# Mutating a nanobody against a DUF4926 protein

The surface this nanobody covers, on a DUF4926 domain-containing protein from Pseudomonadota, is mostly beta strand, with some loops and a little helix. It mixes hydrophobic side chains with polar and charged ones, many of them acidic.

Target sequence: MDEYSKLEKYIVASDVSSVRDGIGVEVYSGKDMLLEIFRDDTKKVREVTLYKKELDLELVEQAIAIFKKEIPWEFQE

Starting nanobody: QLQLVESGGGLVQAGGSMRLSCAASRNITDYIVGWHRQAPGKQRELVAKIFEMITHYADSVKGRFTISRDNTKNTVYLQMNSLKVEDTAVYYCAATGQYSTHPYWGQGTQVTVSS

All structures and outcomes here are computed, not measured, and real binding may differ. Residues are numbered sequentially along each chain, without an antibody numbering scheme. Every mutation is in the nanobody, whose binding loops are CDR1, CDR2 and CDR3. Each variant is compared with the parent sequence, meaning the best design so far.

1. If we introduce P103→M in CDR3, does binding go down? Prediction: no, it holds steady. Methionine keeps proline's contact with target V16 and reaches D15, while binder T96 gains a hydrogen bond to target S14. These additions bring no clear benefit, so proline stays.

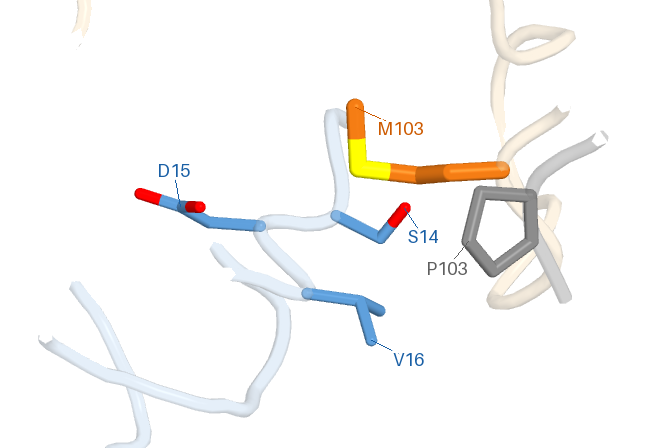
P103→M beside target S14, D15 and V16, with the old side chain gray, the new one orange and target residues blue. Throughout, dashed lines are the polar contacts of just the one model drawn; the description keeps to bonds found in a majority of the models.

2. Does S100→A in CDR3 damage binding? Prediction: it does, severely. Serine's backbone hydrogen bonds to target S14, but with alanine the nanobody cannot be placed reliably. Alanine has the same backbone, so that contact alone does not explain the loss.

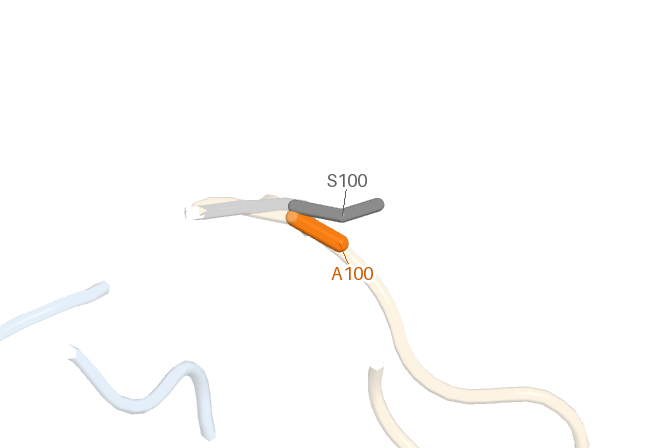
S100→A, with no target residue close enough to draw.

3. Does a variant with I54→L in CDR2 and T101→R in CDR3 bind more poorly? Prediction: no, it binds more strongly. Leucine rests against target K9 and Y28, as isoleucine does. Arginine keeps threonine's contacts with target S14 and I23, touches G22, hydrogen bonds to Q76 and forms salt bridges with D21 and D41. That acidic pair probably outweighs the nearby positive charge of target R39, though neither mutation is tested alone. Both enter the parent sequence.

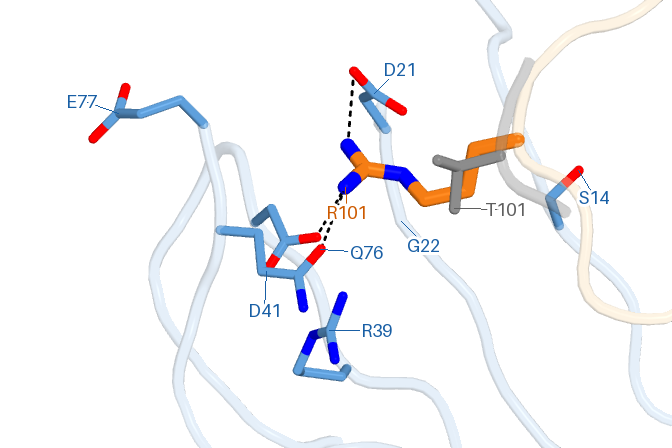
T101→R among target S14, D21, G22, R39, D41, Q76 and E77.

4. Does binding drop with P103→Y in CDR3? Prediction: no, it rises sharply. Where proline touches only target V16, tyrosine also lies against S14 and hydrogen bonds to both its side chain and its backbone. A ring tipped with a hydroxyl seems well suited to this partly polar spot. Elsewhere, binder T55 gains a backbone hydrogen bond with target K31. Y103 is carried forward.

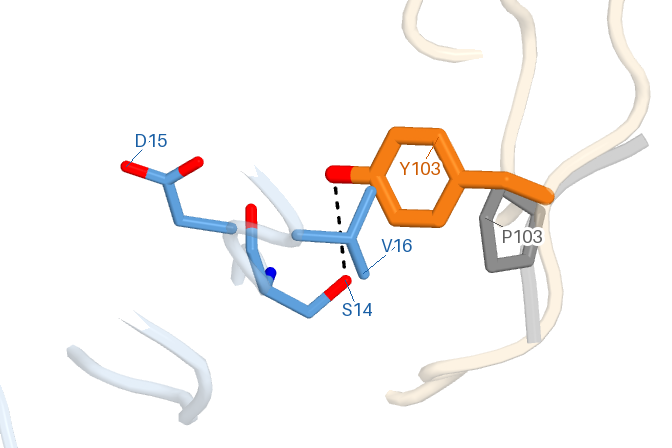
P103→Y beside target S14, D15 and V16.

5. Is G97→L in CDR3 harmful to binding? Prediction: it isn't; binding improves. Neither residue makes lasting contact with the target, so the interface offers no explanation. Replacing a flexible glycine may steady the loop. L97 joins the parent sequence.

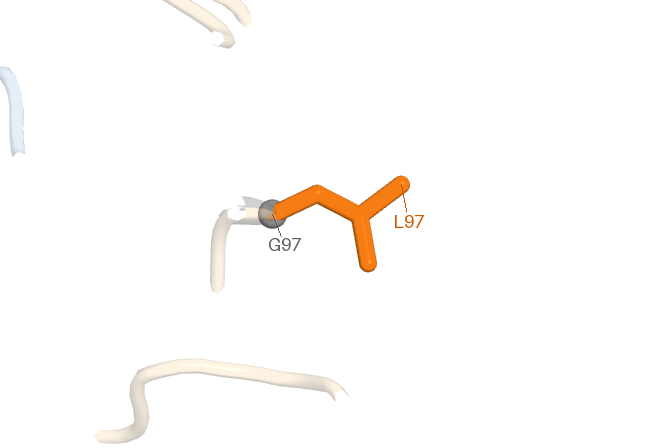
G97→L, with no target residue near enough to show.

6. Does Y103→L in CDR3 make a weaker binder than the parent sequence? Prediction: yes, it does. Leucine still meets target V16 but gives up tyrosine's packing and hydrogen bonds at S14, the likely cost. Binder R101 also trades its contact with target S14 for one with I23.

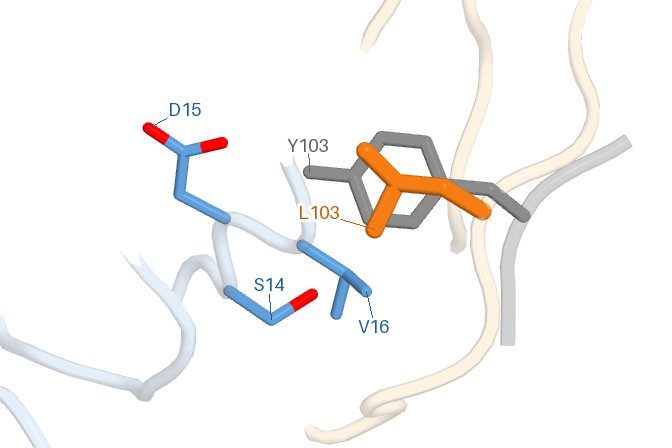
Y103→L near target S14, D15 and V16.

7. If we make I32→Y in CDR1, does binding fall? Prediction: yes, steeply. Both side chains touch target I11 and A13, but binder T55 loses its bond with target K31. The larger ring may crowd this hydrophobic patch and shift the nanobody.

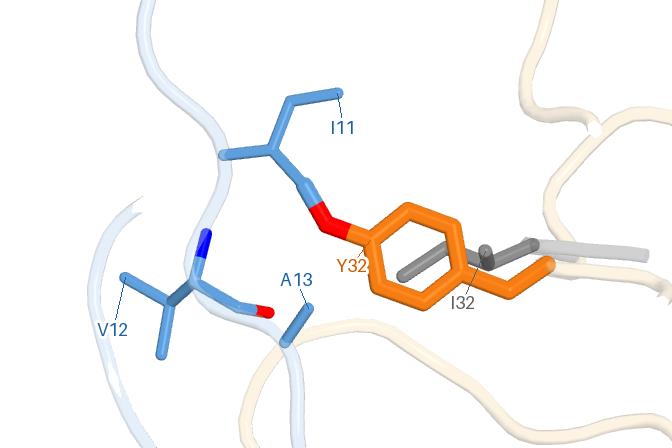
I32→Y against target I11, V12 and A13.

8. Do H56→L in CDR2 and S100→Q in CDR3 together hurt binding? Prediction: they do; binding suffers. Leucine keeps histidine's contacts with target M33 and Y51, and glutamine keeps the backbone bond to target S14. The link between binder T55 and target K31 disappears, but neither mutation can be singled out.

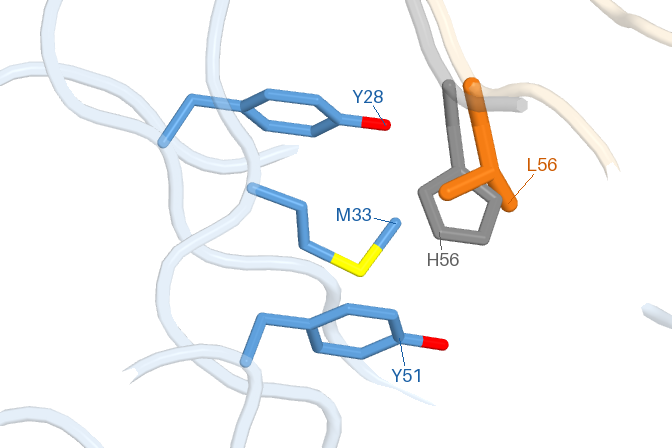
H56→L beside target Y28, M33 and Y51.

9. Does the CDR3 variant Y103→V bind less well? Prediction: yes, it binds more weakly. Valine holds on to target V16 alone, and binder R101 again swaps target S14 for I23. A new contact between binder H36 and target S17 apparently cannot make up for tyrosine's hydrogen bonds.

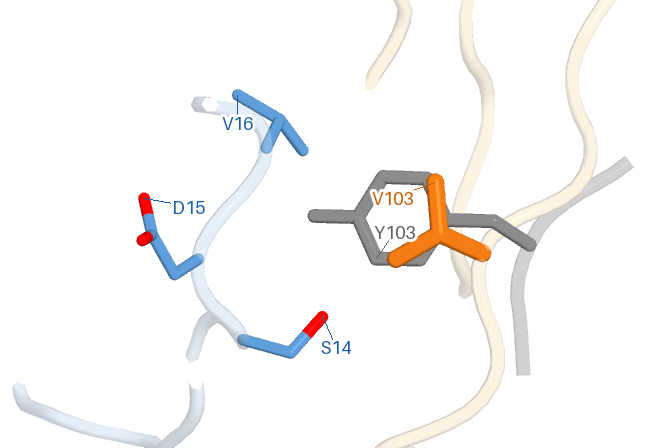
Y103→V near target S14, D15 and V16.

10. With I32→V in CDR1 and H56→Y in CDR2, does binding go down? Prediction: yes, it drops. Isoleucine sits against target I11 and A13, whereas the shorter valine only grazes I11. Tyrosine preserves the contacts with target M33 and Y51. Lost packing is a plausible cause, though either mutation could contribute.

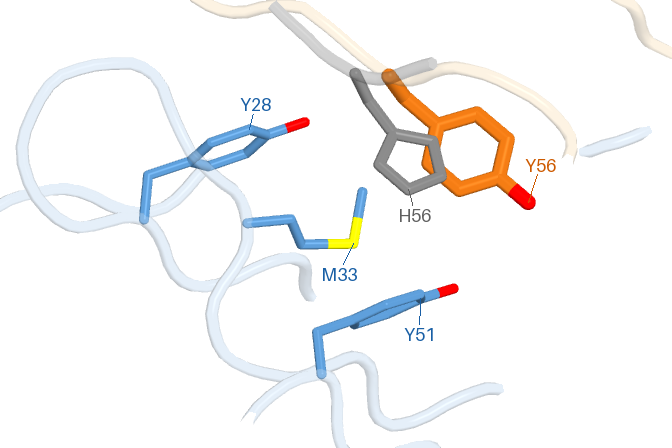
H56→Y beside target Y28, M33 and Y51.

11. Does pairing Q98→F with Y103→N in CDR3 damage binding? Prediction: it does, badly. In the parent sequence, Q98 touches target I11 and hydrogen bonds to the backbone of V12, while Y103 engages target S14 and V16. Phenylalanine lacks glutamine's polar tip and asparagine lacks tyrosine's ring, but the modelled complex is too uncertain to show what each does.

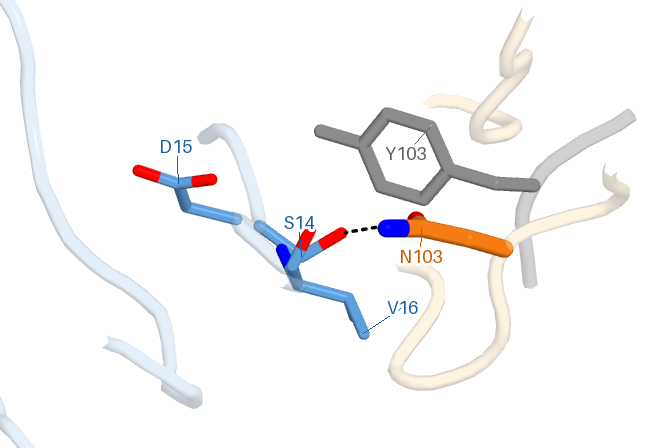
Y103→N with target S14, D15 and V16.

12. Is a variant with F51→W in CDR2 and Y103→T in CDR3 a poorer binder? Prediction: yes, much poorer. Tryptophan keeps phenylalanine's contact with target I11 and adds K9. Threonine retains target V16 but loses S14, and binder T55 lets go of target K31. This fits the other replacements of Y103, although tryptophan may share the blame.

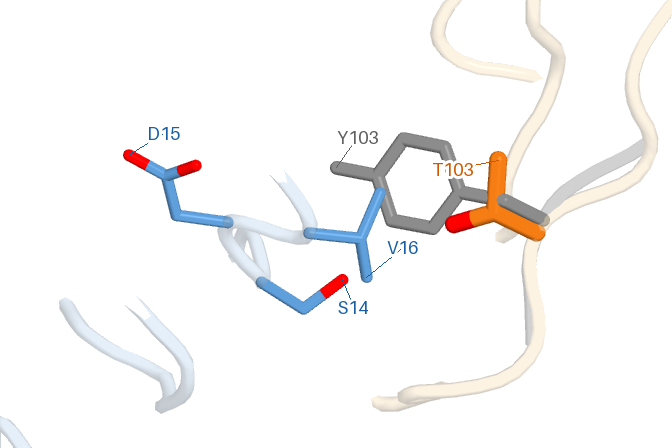
Y103→T near target S14, D15 and V16.

13. Does binding decline with H56→F in CDR2? Prediction: no, it stays about level. Phenylalanine lies against target M33 and Y51 just as histidine does, suggesting that histidine's nitrogens are dispensable here. The parent sequence keeps H56.

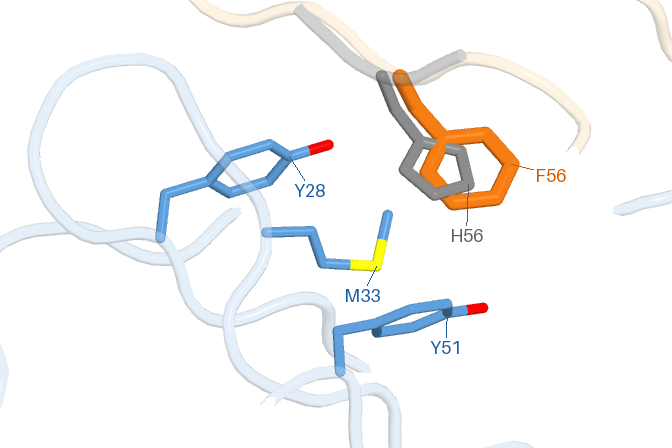
H56→F beside target Y28, M33 and Y51.

14. Does K49→L in CDR2 impair binding? Prediction: it does, greatly. Lysine forms a salt bridge with target E26, which uncharged leucine cannot do, and no dependable bound arrangement emerges. The acid probably needs a positive partner.

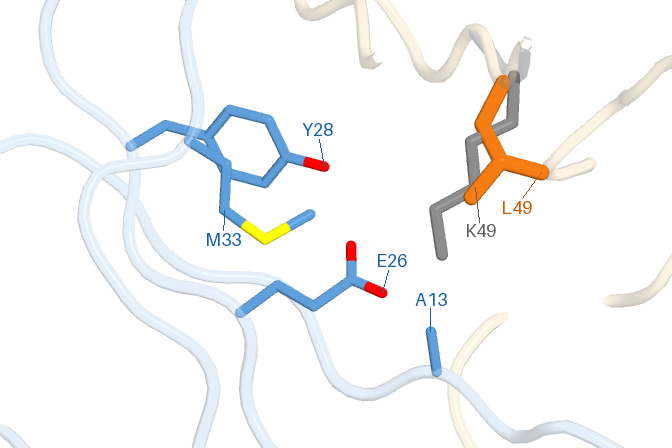
K49→L laid onto the parent sequence's pose, with target A13, E26, Y28 and M33.

15. Does the CDR2 variant L54→Y bind more weakly? Prediction: no, binding is comparable. Tyrosine keeps leucine's contacts with target K9 and Y28 and extends to G30 and K31. There seems to be room for a ring but little reward, so L54 stays.

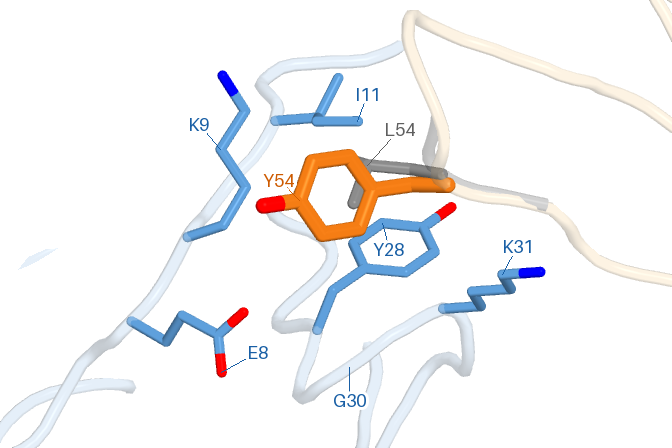
L54→Y among target E8, K9, I11, Y28, G30 and K31.

16. If we introduce K49→R in CDR2, does binding go down? Prediction: yes, it falls. Arginine keeps the salt bridge with target E26 and adds a hydrogen bond to Y28, yet binder T55 loses its bond with target K31. The bulkier charged group may nudge the loop out of position.

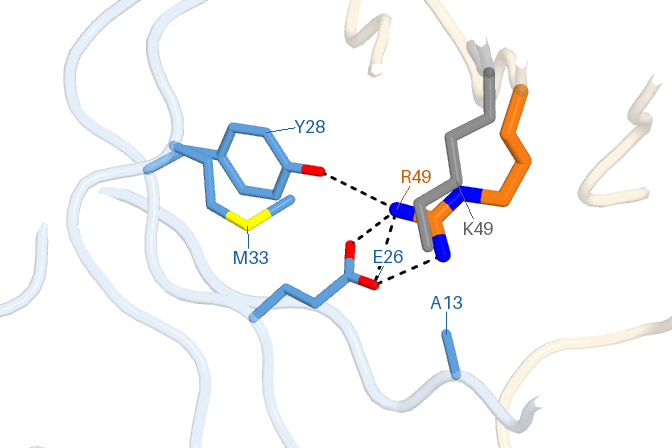
K49→R beside target A13, E26, Y28 and M33.

17. Is K49→V in CDR2 damaging to binding? Prediction: it is; binding suffers heavily. Short, neutral valine cannot replace lysine's salt bridge with target E26, and the nanobody's placement becomes uncertain. As with leucine, the missing charge is the likely reason.

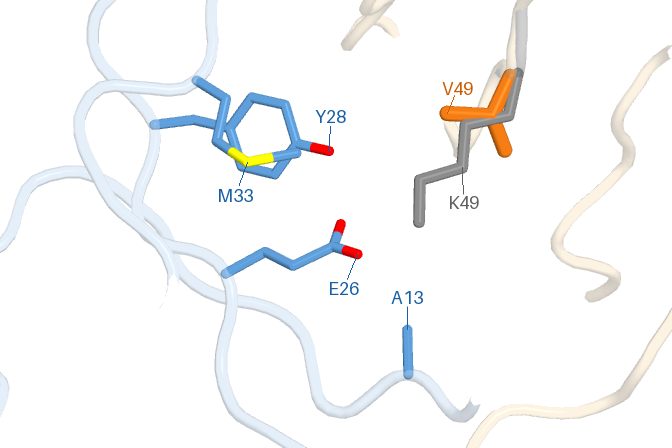
K49→V laid onto the parent sequence's pose, with target A13, E26, Y28 and M33.

The best design overall is variant 5, which carries I54→L, G97→L, T101→R and P103→Y. It is predicted to bind far better than the starting nanobody, and its interface is modelled with confidence.

Final sequence: QLQLVESGGGLVQAGGSMRLSCAASRNITDYIVGWHRQAPGKQRELVAKIFEMLTHYADSVKGRFTISRDNTKNTVYLQMNSLKVEDTAVYYCAATLQYSRHYYWGQGTQVTVSS

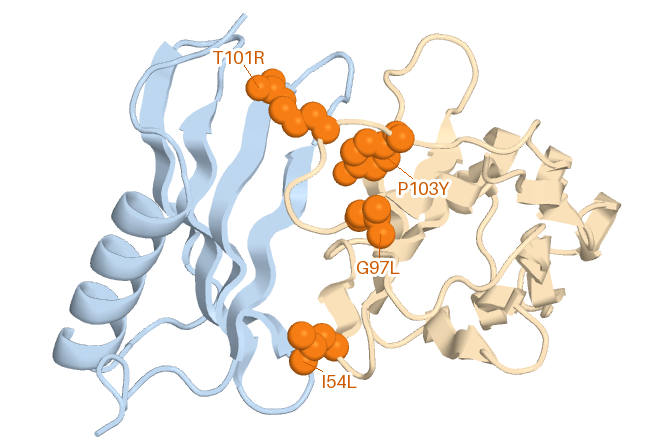
The whole final complex, with the target pale blue, the binder pale orange and side chains that differ from the start as orange spheres.

So what does this target want from a binder? In CDR3, the predictions favor tyrosine at 103, covering target V16 while hydrogen bonding to S14. They also favor serine at 100 and leucine at 97, for reasons the contacts leave open. Arginine at 101 complements target D21 and D41, though its benefit is seen only together with L54. Binder Q98 and Y99 fasten this loop to the backbone of target V12.

In the other loops, the predictions favor lysine at 49 opposite target E26, and a medium-sized hydrophobic residue, isoleucine, at 32 against target I11 and A13. Positions 54 and 56 have some latitude, accepting tyrosine and phenylalanine respectively. The changes to avoid are a neutral residue or even arginine at 49, tyrosine's bulk at 32, alanine at 100, and side chains at 103 that lose hold of target S14.